# A nanobody interface with ribosomal protein bS20

The starting design was a 120-residue nanobody directed at bS20, a protein of the bacterial small ribosomal subunit. Residues are numbered sequentially along each chain, not by an antibody scheme.

Target: MANIKSQIKRNRQNEKRRLRNRTVRGTARTAVNNARKVVETGKPESKEAVMKAISMLDKAAEKGVIHKNNAARRKSRLMKHLAALTGKSE

Starting nanobody: QVQLQESGGGLVQPGGSLRLSCAASGSGFRIIQSGWYRQTPGNQRELVATINKLGELRYADSLKGRFTISRENAENTVYLQMNSLKPEDTAIYYCKYAVALSSDDYRGYWGQGTQVTVSS

Structure prediction before any mutation:
Amino acid sequence: MANIKSQIKRNRQNEKRRLRNRTVRGTARTAVNNARKVVETGKPESKEAVMKAISMLDKAAEKGVIHKNNAARRKSRLMKHLAALTGKSE
Amino acid sequence: QVQLQESGGGLVQPGGSLRLSCAASGSGFRIIQSGWYRQTPGNQRELVATINKLGELRYADSLKGRFTISRENAENTVYLQMNSLKPEDTAIYYCKYAVALSSDDYRGYWGQGTQVTVSS
């Protein structure tokens, strides 16, 4: 049947997408966890770590791997934690 | 909550020294970073020095060698030793603590400021 070849192709594409999505989600999670650890210790590289985590969250949201509202909430929390360190006056 | 008590400011001659101190009191927090900032009229607060949870120090480049930050962990107190003071060091000095109230709640707390005046 012609549909058997189409099913095999679709199954391979679905598996490739699952693996890509797992990698994108894992990369974002790792970057967020690293940023939290760096900020918690007050290290000077905190800004760089937070900016990297924000970039990975944006990529994950753009690819639909996480919901955009979830990404926005996590970014906001990271920026608030960074602001506690940077000493910007309010 | 966290309350900060600053001391050690005042009037000093050029070339003199002052030691500022800032004690943090209260409960339910962990200190992430402590430091000193200063502000002159019409300008933003600028970094003087910080010390983080691991004991790593950071100084404003122009002040390194004259100013030394240290801390006493047992009493949650941070110090700023200021030597060879110049009239341009005249400012309000603020201590600042960055603390964690929980794993998801970080806050910055500022002292009320102490005036340092270096005048000939």
């Amino acid at each position: 049947m012609a549909n058997i070849k189409s099913q095999i192709k679709r199954n391979r594409q679905n598996e490739k997408r699952r693996l890509r999505n797992r990698t994108v989600r894992g990369t974002a999670r790792t970057a967020v966890n690293n940023a939290r650890k760096v900020v918690e210790t007050g290290k000077p590289e905190s800004k760089e770590a937070v900016m990297k985590a924000i970039s990975m969250l944006d990529k994950a949201a753009e690819k639909g791997v996480i919901h955009k509202n979830n990404a926005a909430r996590r970014k906001s929390r990271l920026m608030k934690h960074l602001a506690a360190l940077t000493g910007k006056s309010e | 909550q966290v309350q900060l008590q600053e001391s050690g400011g005042g009037l000093v001659q050029p070339g003199g020294s002052l030691r500022l101190s800032c004690a943090a009191s209260g409960s339910g927090f962990r200190i992430i970073q402590s430091g000193w900032y200063r502000q002159t009229p019409g300008n933003q607060r600028e970094l003087v020095a910080t010390i983080n949870k691991l004991g790593e120090l950071r100084y404003a480049d122009s002040l390194k060698g004259r100013f030394t930050i240290s801390r006493e962990n047992a009493e949650n107190t941070v110090y700023l030793q200021m030597n060879s003071l110049k009239p341009e060091d005249t400012a309000i000095y603020y201590c600042k603590y960055a603390v964690a109230l929980s794993s998801d709640d970080y806050r910055g707390y500022w002292g009320q400021g102490t005036q340092v005046t270096v005048s000939s």

All structures and effects described here were computed, and none was measured in a laboratory.

The nanobody lay across the ends of two target helices and the loops that follow them. At the first, its Arg30 and Lys53 formed salt bridges with target Glu40, while Lys53 and Leu54 rested on target Thr41 and Asn52 held target Gly42. At the second, its Lys96 bonded to the backbone of target Ala84 and Leu85, Ala98 met target Leu85, and Trp110 covered target Gly87. The nanobody's Ile32, Asp104 and Tyr106 each spanned both helices, with Asp104 pairing with target Arg36 and bonding through its backbone to target His81.

Each design carried one nanobody mutation and was compared with the baseline, the best design up to that point.

## CDR3 along the target helices

The first mutation, Arg107→Ser, shortened a CDR3 side chain that only grazed target Ala84. The calculation was indifferent to it, and the baseline was kept. Serine grazed the same residue, and nearby hydrogen bonds rearranged, with the nanobody's Tyr37 reaching the backbone of target Gly87. The arginine apparently contributed little.

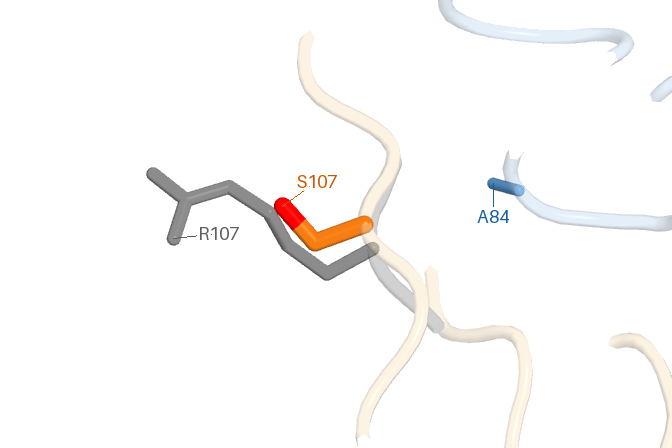
Arg107→Ser beside target Ala84, with the old side chain in gray, the new one in orange and target residues in blue. Here and below, any dashes link polar atoms that lie close in one sampled model; the text counts only contacts that most of the models share.

Tyr106→Leu replaced an aromatic ring that lay against target Val39, Glu40 and His81. This design was neither favored nor disfavored, and it was not adopted. Leucine retained only His81. The nanobody's Lys53 traded its salt bridge with target Glu40 for a backbone contact, and its Gln33 bonded to the backbone of target Leu85, so gains may have offset losses.

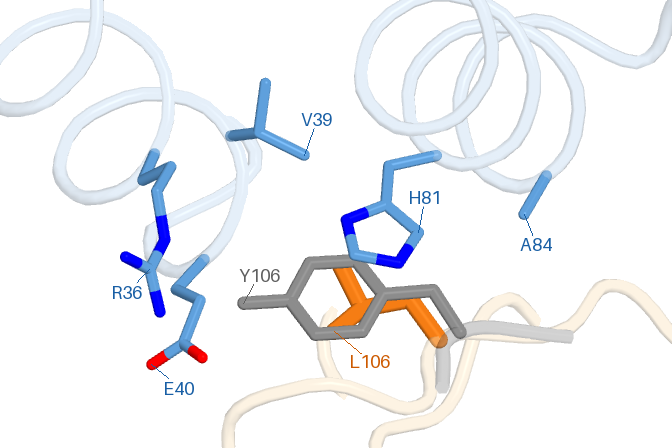
Tyr106→Leu with target Arg36, Val39, Glu40, His81 and Ala84.

At the base of CDR3, Lys96→Arg altered the residue that bonded to the backbone of target Ala84 and Leu85 and touched Gly87. The calculation showed no preference, so lysine stayed. Arginine kept the hydrogen bonds, though not the Gly87 contact. Either cationic group probably suited the exposed carbonyl oxygens at a helix end.

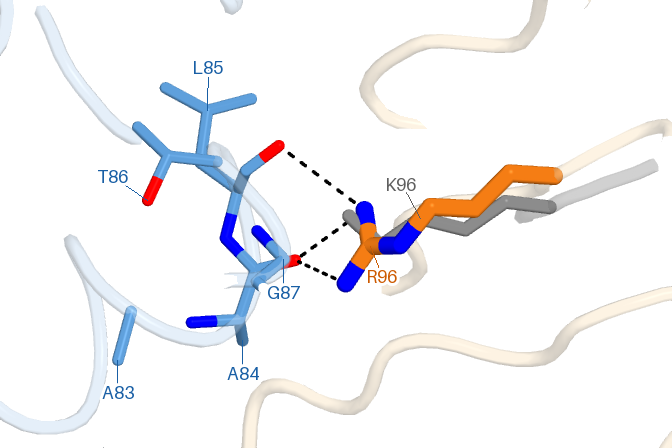
Lys96→Arg with target residues Ala83 to Gly87.

## The residues around target Val39 to Gly42

In CDR1, Ile32→Gln put an amide where isoleucine had nestled among target Glu40, Thr41 and Leu85. It was strongly disfavored by the calculation. No reliable arrangement of the complex emerged, so new contacts could not be read. A longer, polar side chain may have been a poor replacement for compact hydrocarbon between the helices.

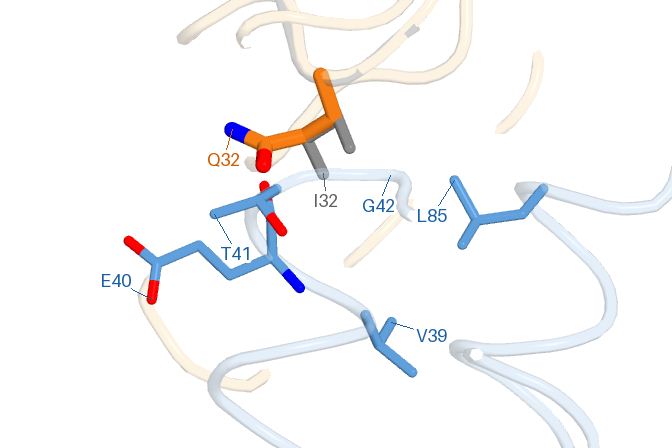
Ile32→Gln laid onto the earlier design's pose, with target Val39 to Gly42 and Leu85.

Ile32→Asn offered the same target residues a shorter amide, closer to isoleucine in size. The calculation strongly disfavored this too, and again could not place the nanobody with confidence. Length alone was therefore an unlikely explanation, and the loss of nonpolar, branched shape a more plausible one.

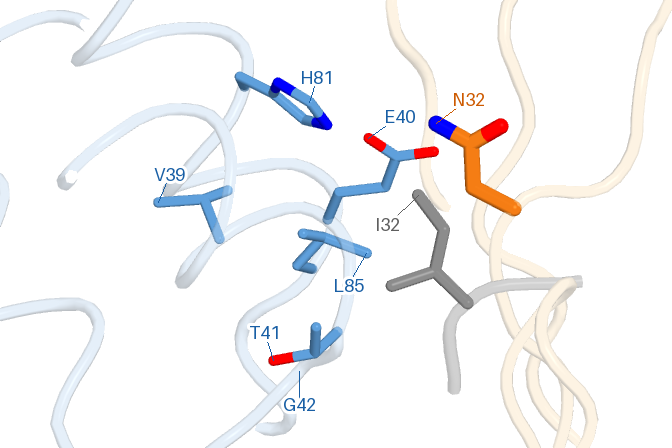
Ile32→Asn with target Val39 to Gly42, His81 and Leu85.

Tyr106→Arg exchanged the ring against target Val39, Glu40 and His81 for a long cation. The design was disfavored. Arginine touched only His81 and did not pair with Glu40, while the nanobody's Asp104 lost its links to target Arg36 and His81. A positive charge so near Arg36 may have unsettled this part of the loop.

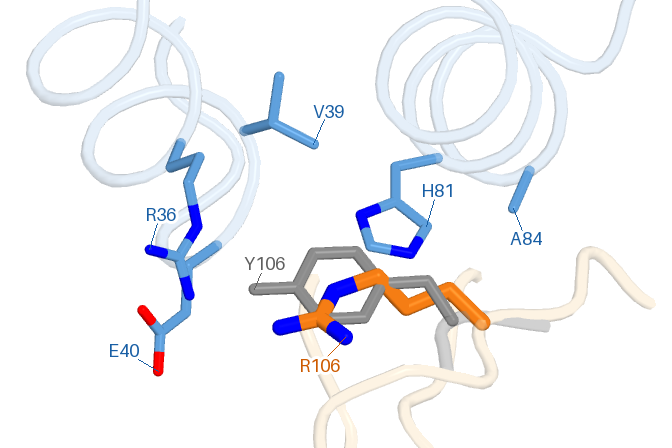
Tyr106→Arg with target Arg36, Val39, Glu40, His81 and Ala84.

In CDR2, Asn52→Ser shortened a residue that both touched target Gly42 and hydrogen-bonded to its backbone. The calculation disfavored the mutation. Serine kept the contact but not the bond, probably for lack of reach. The nanobody's Glu56 also came close to the like-charged target Glu45, and its Asp104 lost the salt bridge to target Arg36.

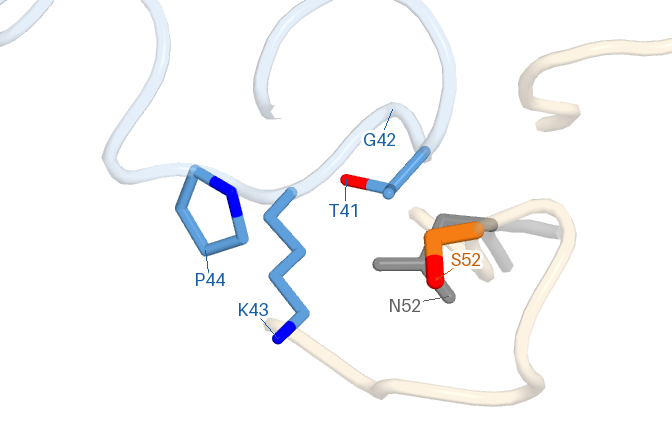
Asn52→Ser with target Thr41, Gly42, Lys43 and Pro44.

With the starting design still the baseline, Tyr106→His brought a smaller ring to target Val39, Glu40 and His81. It was strongly favored by the calculation and became the baseline. Histidine lay against Glu40 and His81 but gave up Val39. The nanobody's Gln33 bonded to the backbone of target Leu85, and its Lys53 lost its polar links to target Glu40 and Thr41. Similar shifts had accompanied leucine without benefit, so the contacts did not explain the gain well. A compact, polar ring may simply have fitted better.

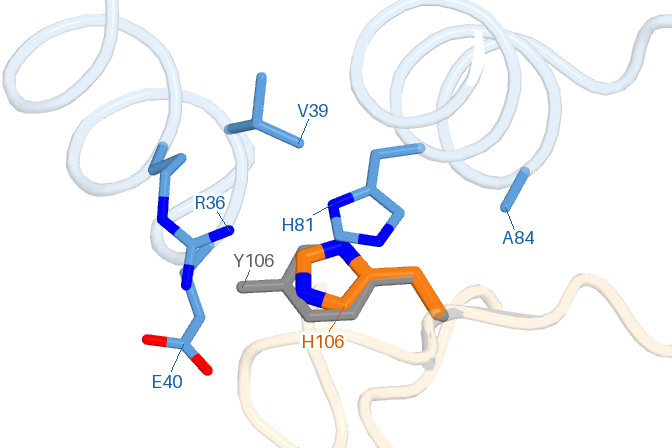
Tyr106→His with target Arg36, Val39, Glu40, His81 and Ala84.

His106→Asp then substituted a carboxylate for the ring between target Glu40 and His81. This was heavily disfavored. Aspartate did form a salt bridge with target Arg36 and a hydrogen bond with His81, but the nanobody moved on the target, and its Arg30, Gln33 and Asn52 lost their polar contacts. Attractive local bonds seem to have come at the expense of the wider fit.

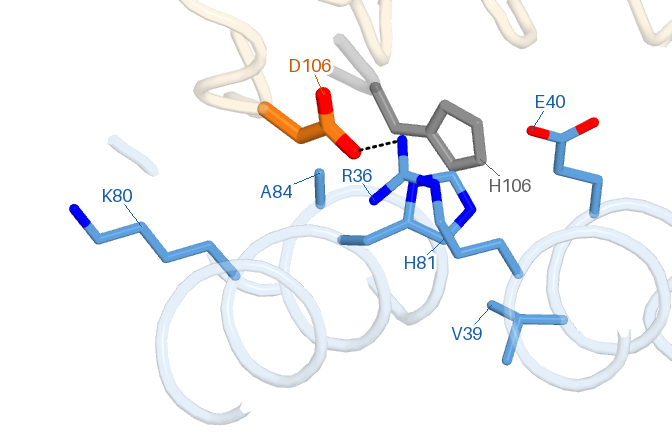
His106→Asp with target Arg36, Val39, Glu40, Lys80, His81 and Ala84.

## CDR1 at target Glu40

Ile32→Phe enlarged a side chain that, in the histidine-bearing baseline, rested on target Glu40. The calculation came out strongly against it and yielded no dependable complex. Taken with the amides, this suggested that the position needed isoleucine's size and shape as well as its hydrophobicity.

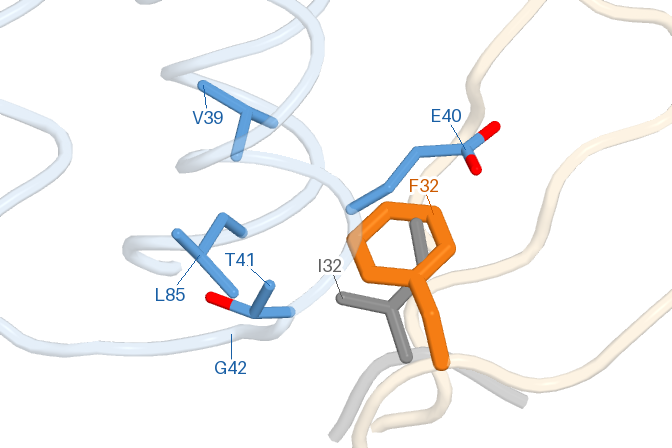
Ile32→Phe with target Val39 to Gly42 and Leu85.

Arg30→Ser removed the charge that formed a salt bridge with target Glu40. The calculation registered little difference, and the baseline was unchanged. Serine made no lasting contact with the target, and the nanobody's Leu54 slipped off target Lys43. The salt bridge appeared dispensable, as solvent-exposed ion pairs often are.

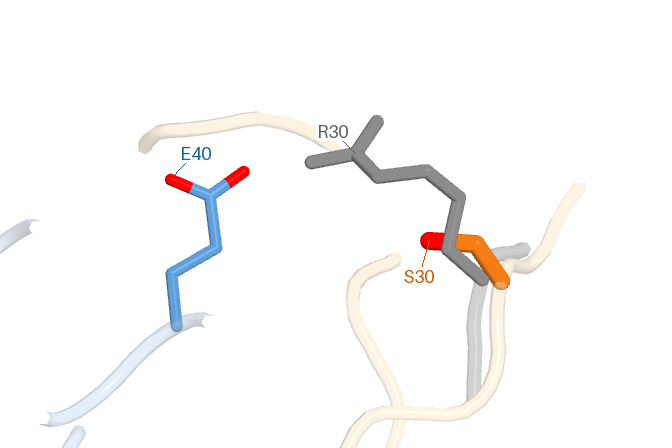
Arg30→Ser with target Glu40.

## CDR2 and CDR3 at the target loops and helix ends

Glu56→Trp placed a large ring in CDR2, where glutamate had only brushed target Lys43 and Pro44. It was strongly disfavored by the calculation. Tryptophan settled against Pro44, and the nanobody's Lys53 bonded to the backbone of target Glu40, so the contacts gave no evident reason. Losing a negative charge near Lys43 may have outweighed the added surface.

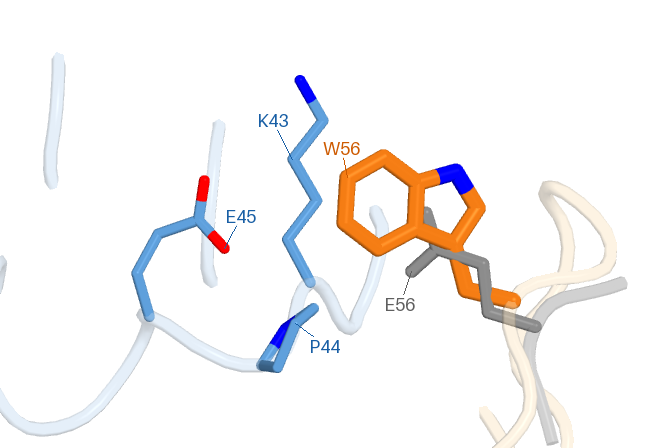
Glu56→Trp with target Lys43, Pro44 and Glu45.

In CDR3, His106→Trp expanded the ring that met target Glu40 and His81. The calculation strongly disfavored the design and left its placement uncertain. The indole was plausibly too bulky for a site that had preferred histidine to tyrosine.

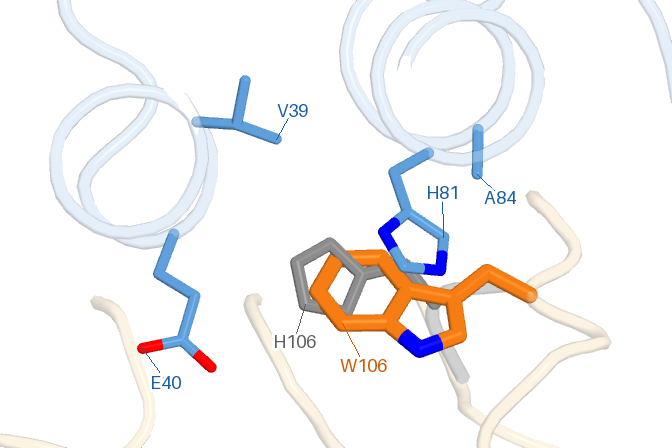
His106→Trp with target Val39, Glu40, His81 and Ala84.

Arg107→Glu reversed the charge of the residue skimming target Ala84. This mutation was disfavored. Glutamate stayed equally peripheral, but the nanobody's Asp105 paired with target Arg77 while its Asp104 lost target Arg36. Since serine had been tolerated, the likelier cause was the added negative charge, which may have rearranged an already acidic loop.

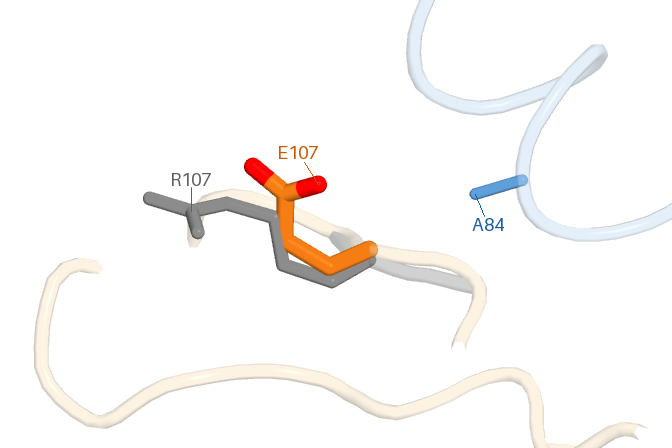
Arg107→Glu beside target Ala84.

Glu56→Leu swapped the acid lying loosely by target Lys43 and Pro44 for a medium-sized hydrocarbon. The calculation disfavored it, though less severely than tryptophan. Leucine made only a glancing contact with Pro44, and nothing else changed. This again suggested that the charge was useful even without close contact.

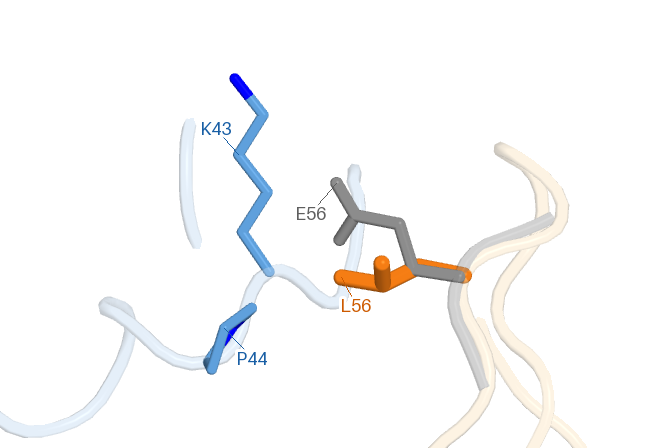
Glu56→Leu with target Lys43 and Pro44.

Gly108→Ser added a small side chain where CDR3 had scarcely reached target Ala84. The design was favored by the calculation and became the baseline, carrying His106 with it. Serine sat against Ala84. The nanobody's framework residues Tyr37 and Trp110 now met target Lys88, and its Lys96 bonded to the backbone of target Gly87. Serine probably filled a small gap, and may have steadied the loop by replacing a flexible glycine.

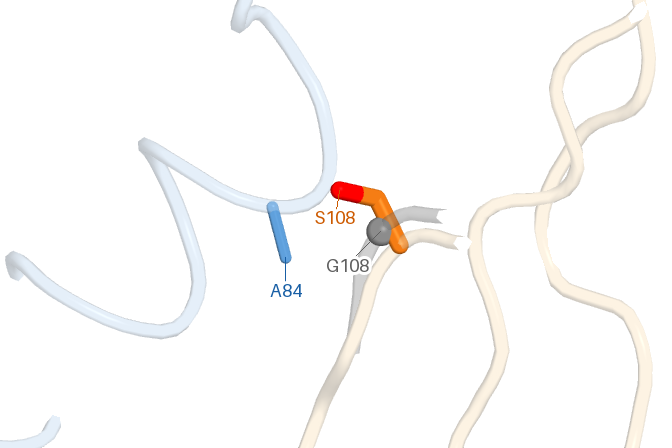
Gly108→Ser beside target Ala84.

Asn52→Ser was applied to this baseline as well, where asparagine still touched and bonded to target Gly42. Here it was strongly disfavored. Serine again lost the hydrogen bond, and the nanobody's Glu56 again approached target Glu45. Its Gln33 switched from target Leu85 to Gly42, and its Tyr37 left target Lys88. Asparagine thus seemed to position the nanobody well beyond its own contact.

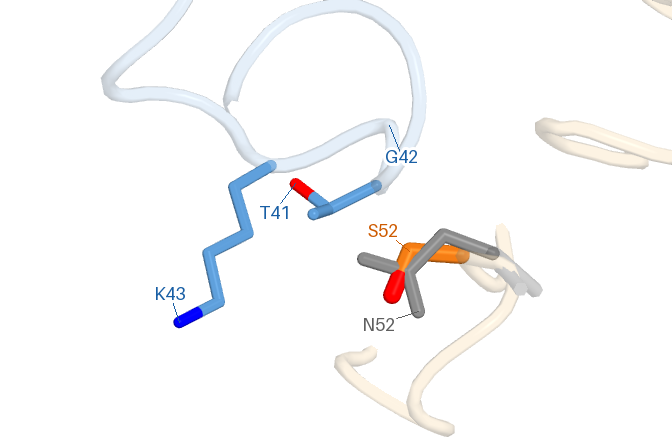
Asn52→Ser with target Thr41, Gly42 and Lys43.

His106→Leu put an aliphatic side chain in place of the ring against target Glu40 and His81. The calculation disfavored it by a wide margin. Leucine touched both residues, yet the nanobody's Gln33, Tyr37 and Glu56 lost their respective contacts with target Leu85, Lys88 and Lys43. The result agreed with leucine having merely matched tyrosine earlier, and implied that histidine supplied more than occupancy.

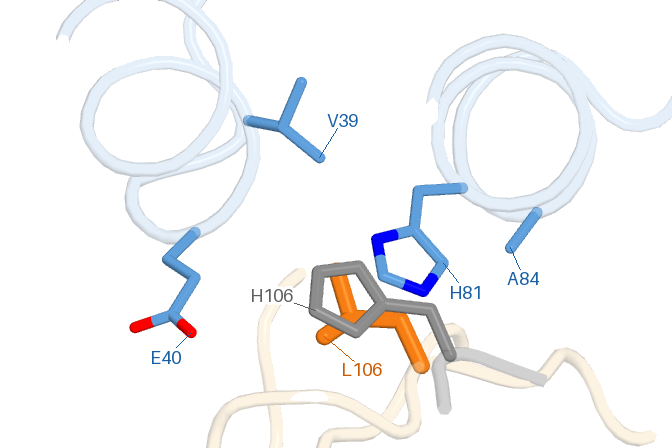
His106→Leu with target Val39, Glu40, His81 and Ala84.

Glu56→Tyr replaced a glutamate that, in this baseline, formed a salt bridge with target Lys43. It was strongly disfavored, and no trustworthy complex was obtained. Every replacement tried here had removed the charge, and the aromatic ones fared worst, suggesting an additional cost of bulk.

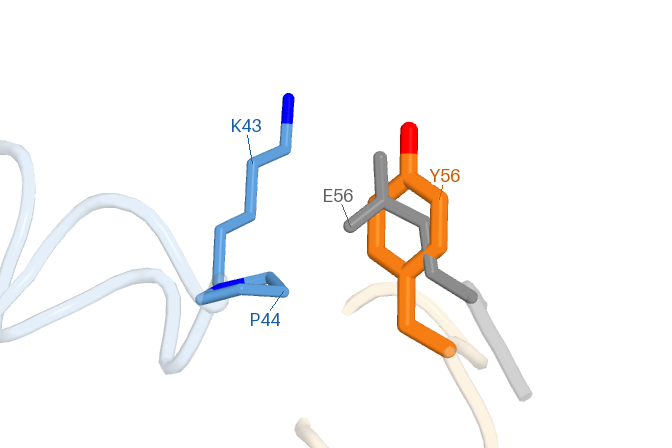
Glu56→Tyr with target Lys43 and Pro44.

## The interface as a whole

The best design combined Tyr106→His and Gly108→Ser. The calculation strongly favored it over the start and predicted its interface with confidence.

Final nanobody: QVQLQESGGGLVQPGGSLRLSCAASGSGFRIIQSGWYRQTPGNQRELVATINKLGELRYADSLKGRFTISRENAENTVYLQMNSLKPEDTAIYYCKYAVALSSDDHRSYWGQGTQVTVSS

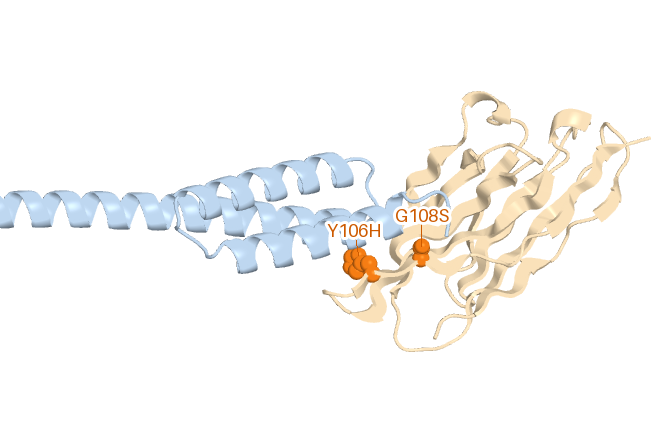
The whole final complex, with the target in pale blue, the nanobody in pale orange and the side chains that differ from the start as orange spheres.

The predictions favored closely sized side chains against this target's helices: a compact, polar histidine at nanobody position 106 beside target Glu40 and His81, a small serine at 108 against target Ala84, and isoleucine at 32 by target Glu40. At the target's Gly42–Lys43 loop, they favored an asparagine at 52 that could reach the backbone and an acid at 56 facing the lysine. Position 96 accepted either lysine or arginine for bonding to the second helix's end.

The final model also paired the nanobody's Asp104 with target Arg36 and Arg77, its Gln33 with the backbone of target Leu85, and its framework Tyr37, Arg45 and Trp110 with the target's Lys88–Glu90 tail, although none of these positions was mutated. Arg30 and Arg107 of the nanobody could each give way to serine at little predicted cost.

The predictions weighed against amides or a bulky ring at 32, a shorter side chain at 52, hydrophobic or aromatic residues at 56, and an acid at 107. At 106, charged, aliphatic and larger aromatic residues all fell short of histidine. An extra salt bridge or added contact surface was not favored in itself, and counted for little when the surrounding fit was disturbed.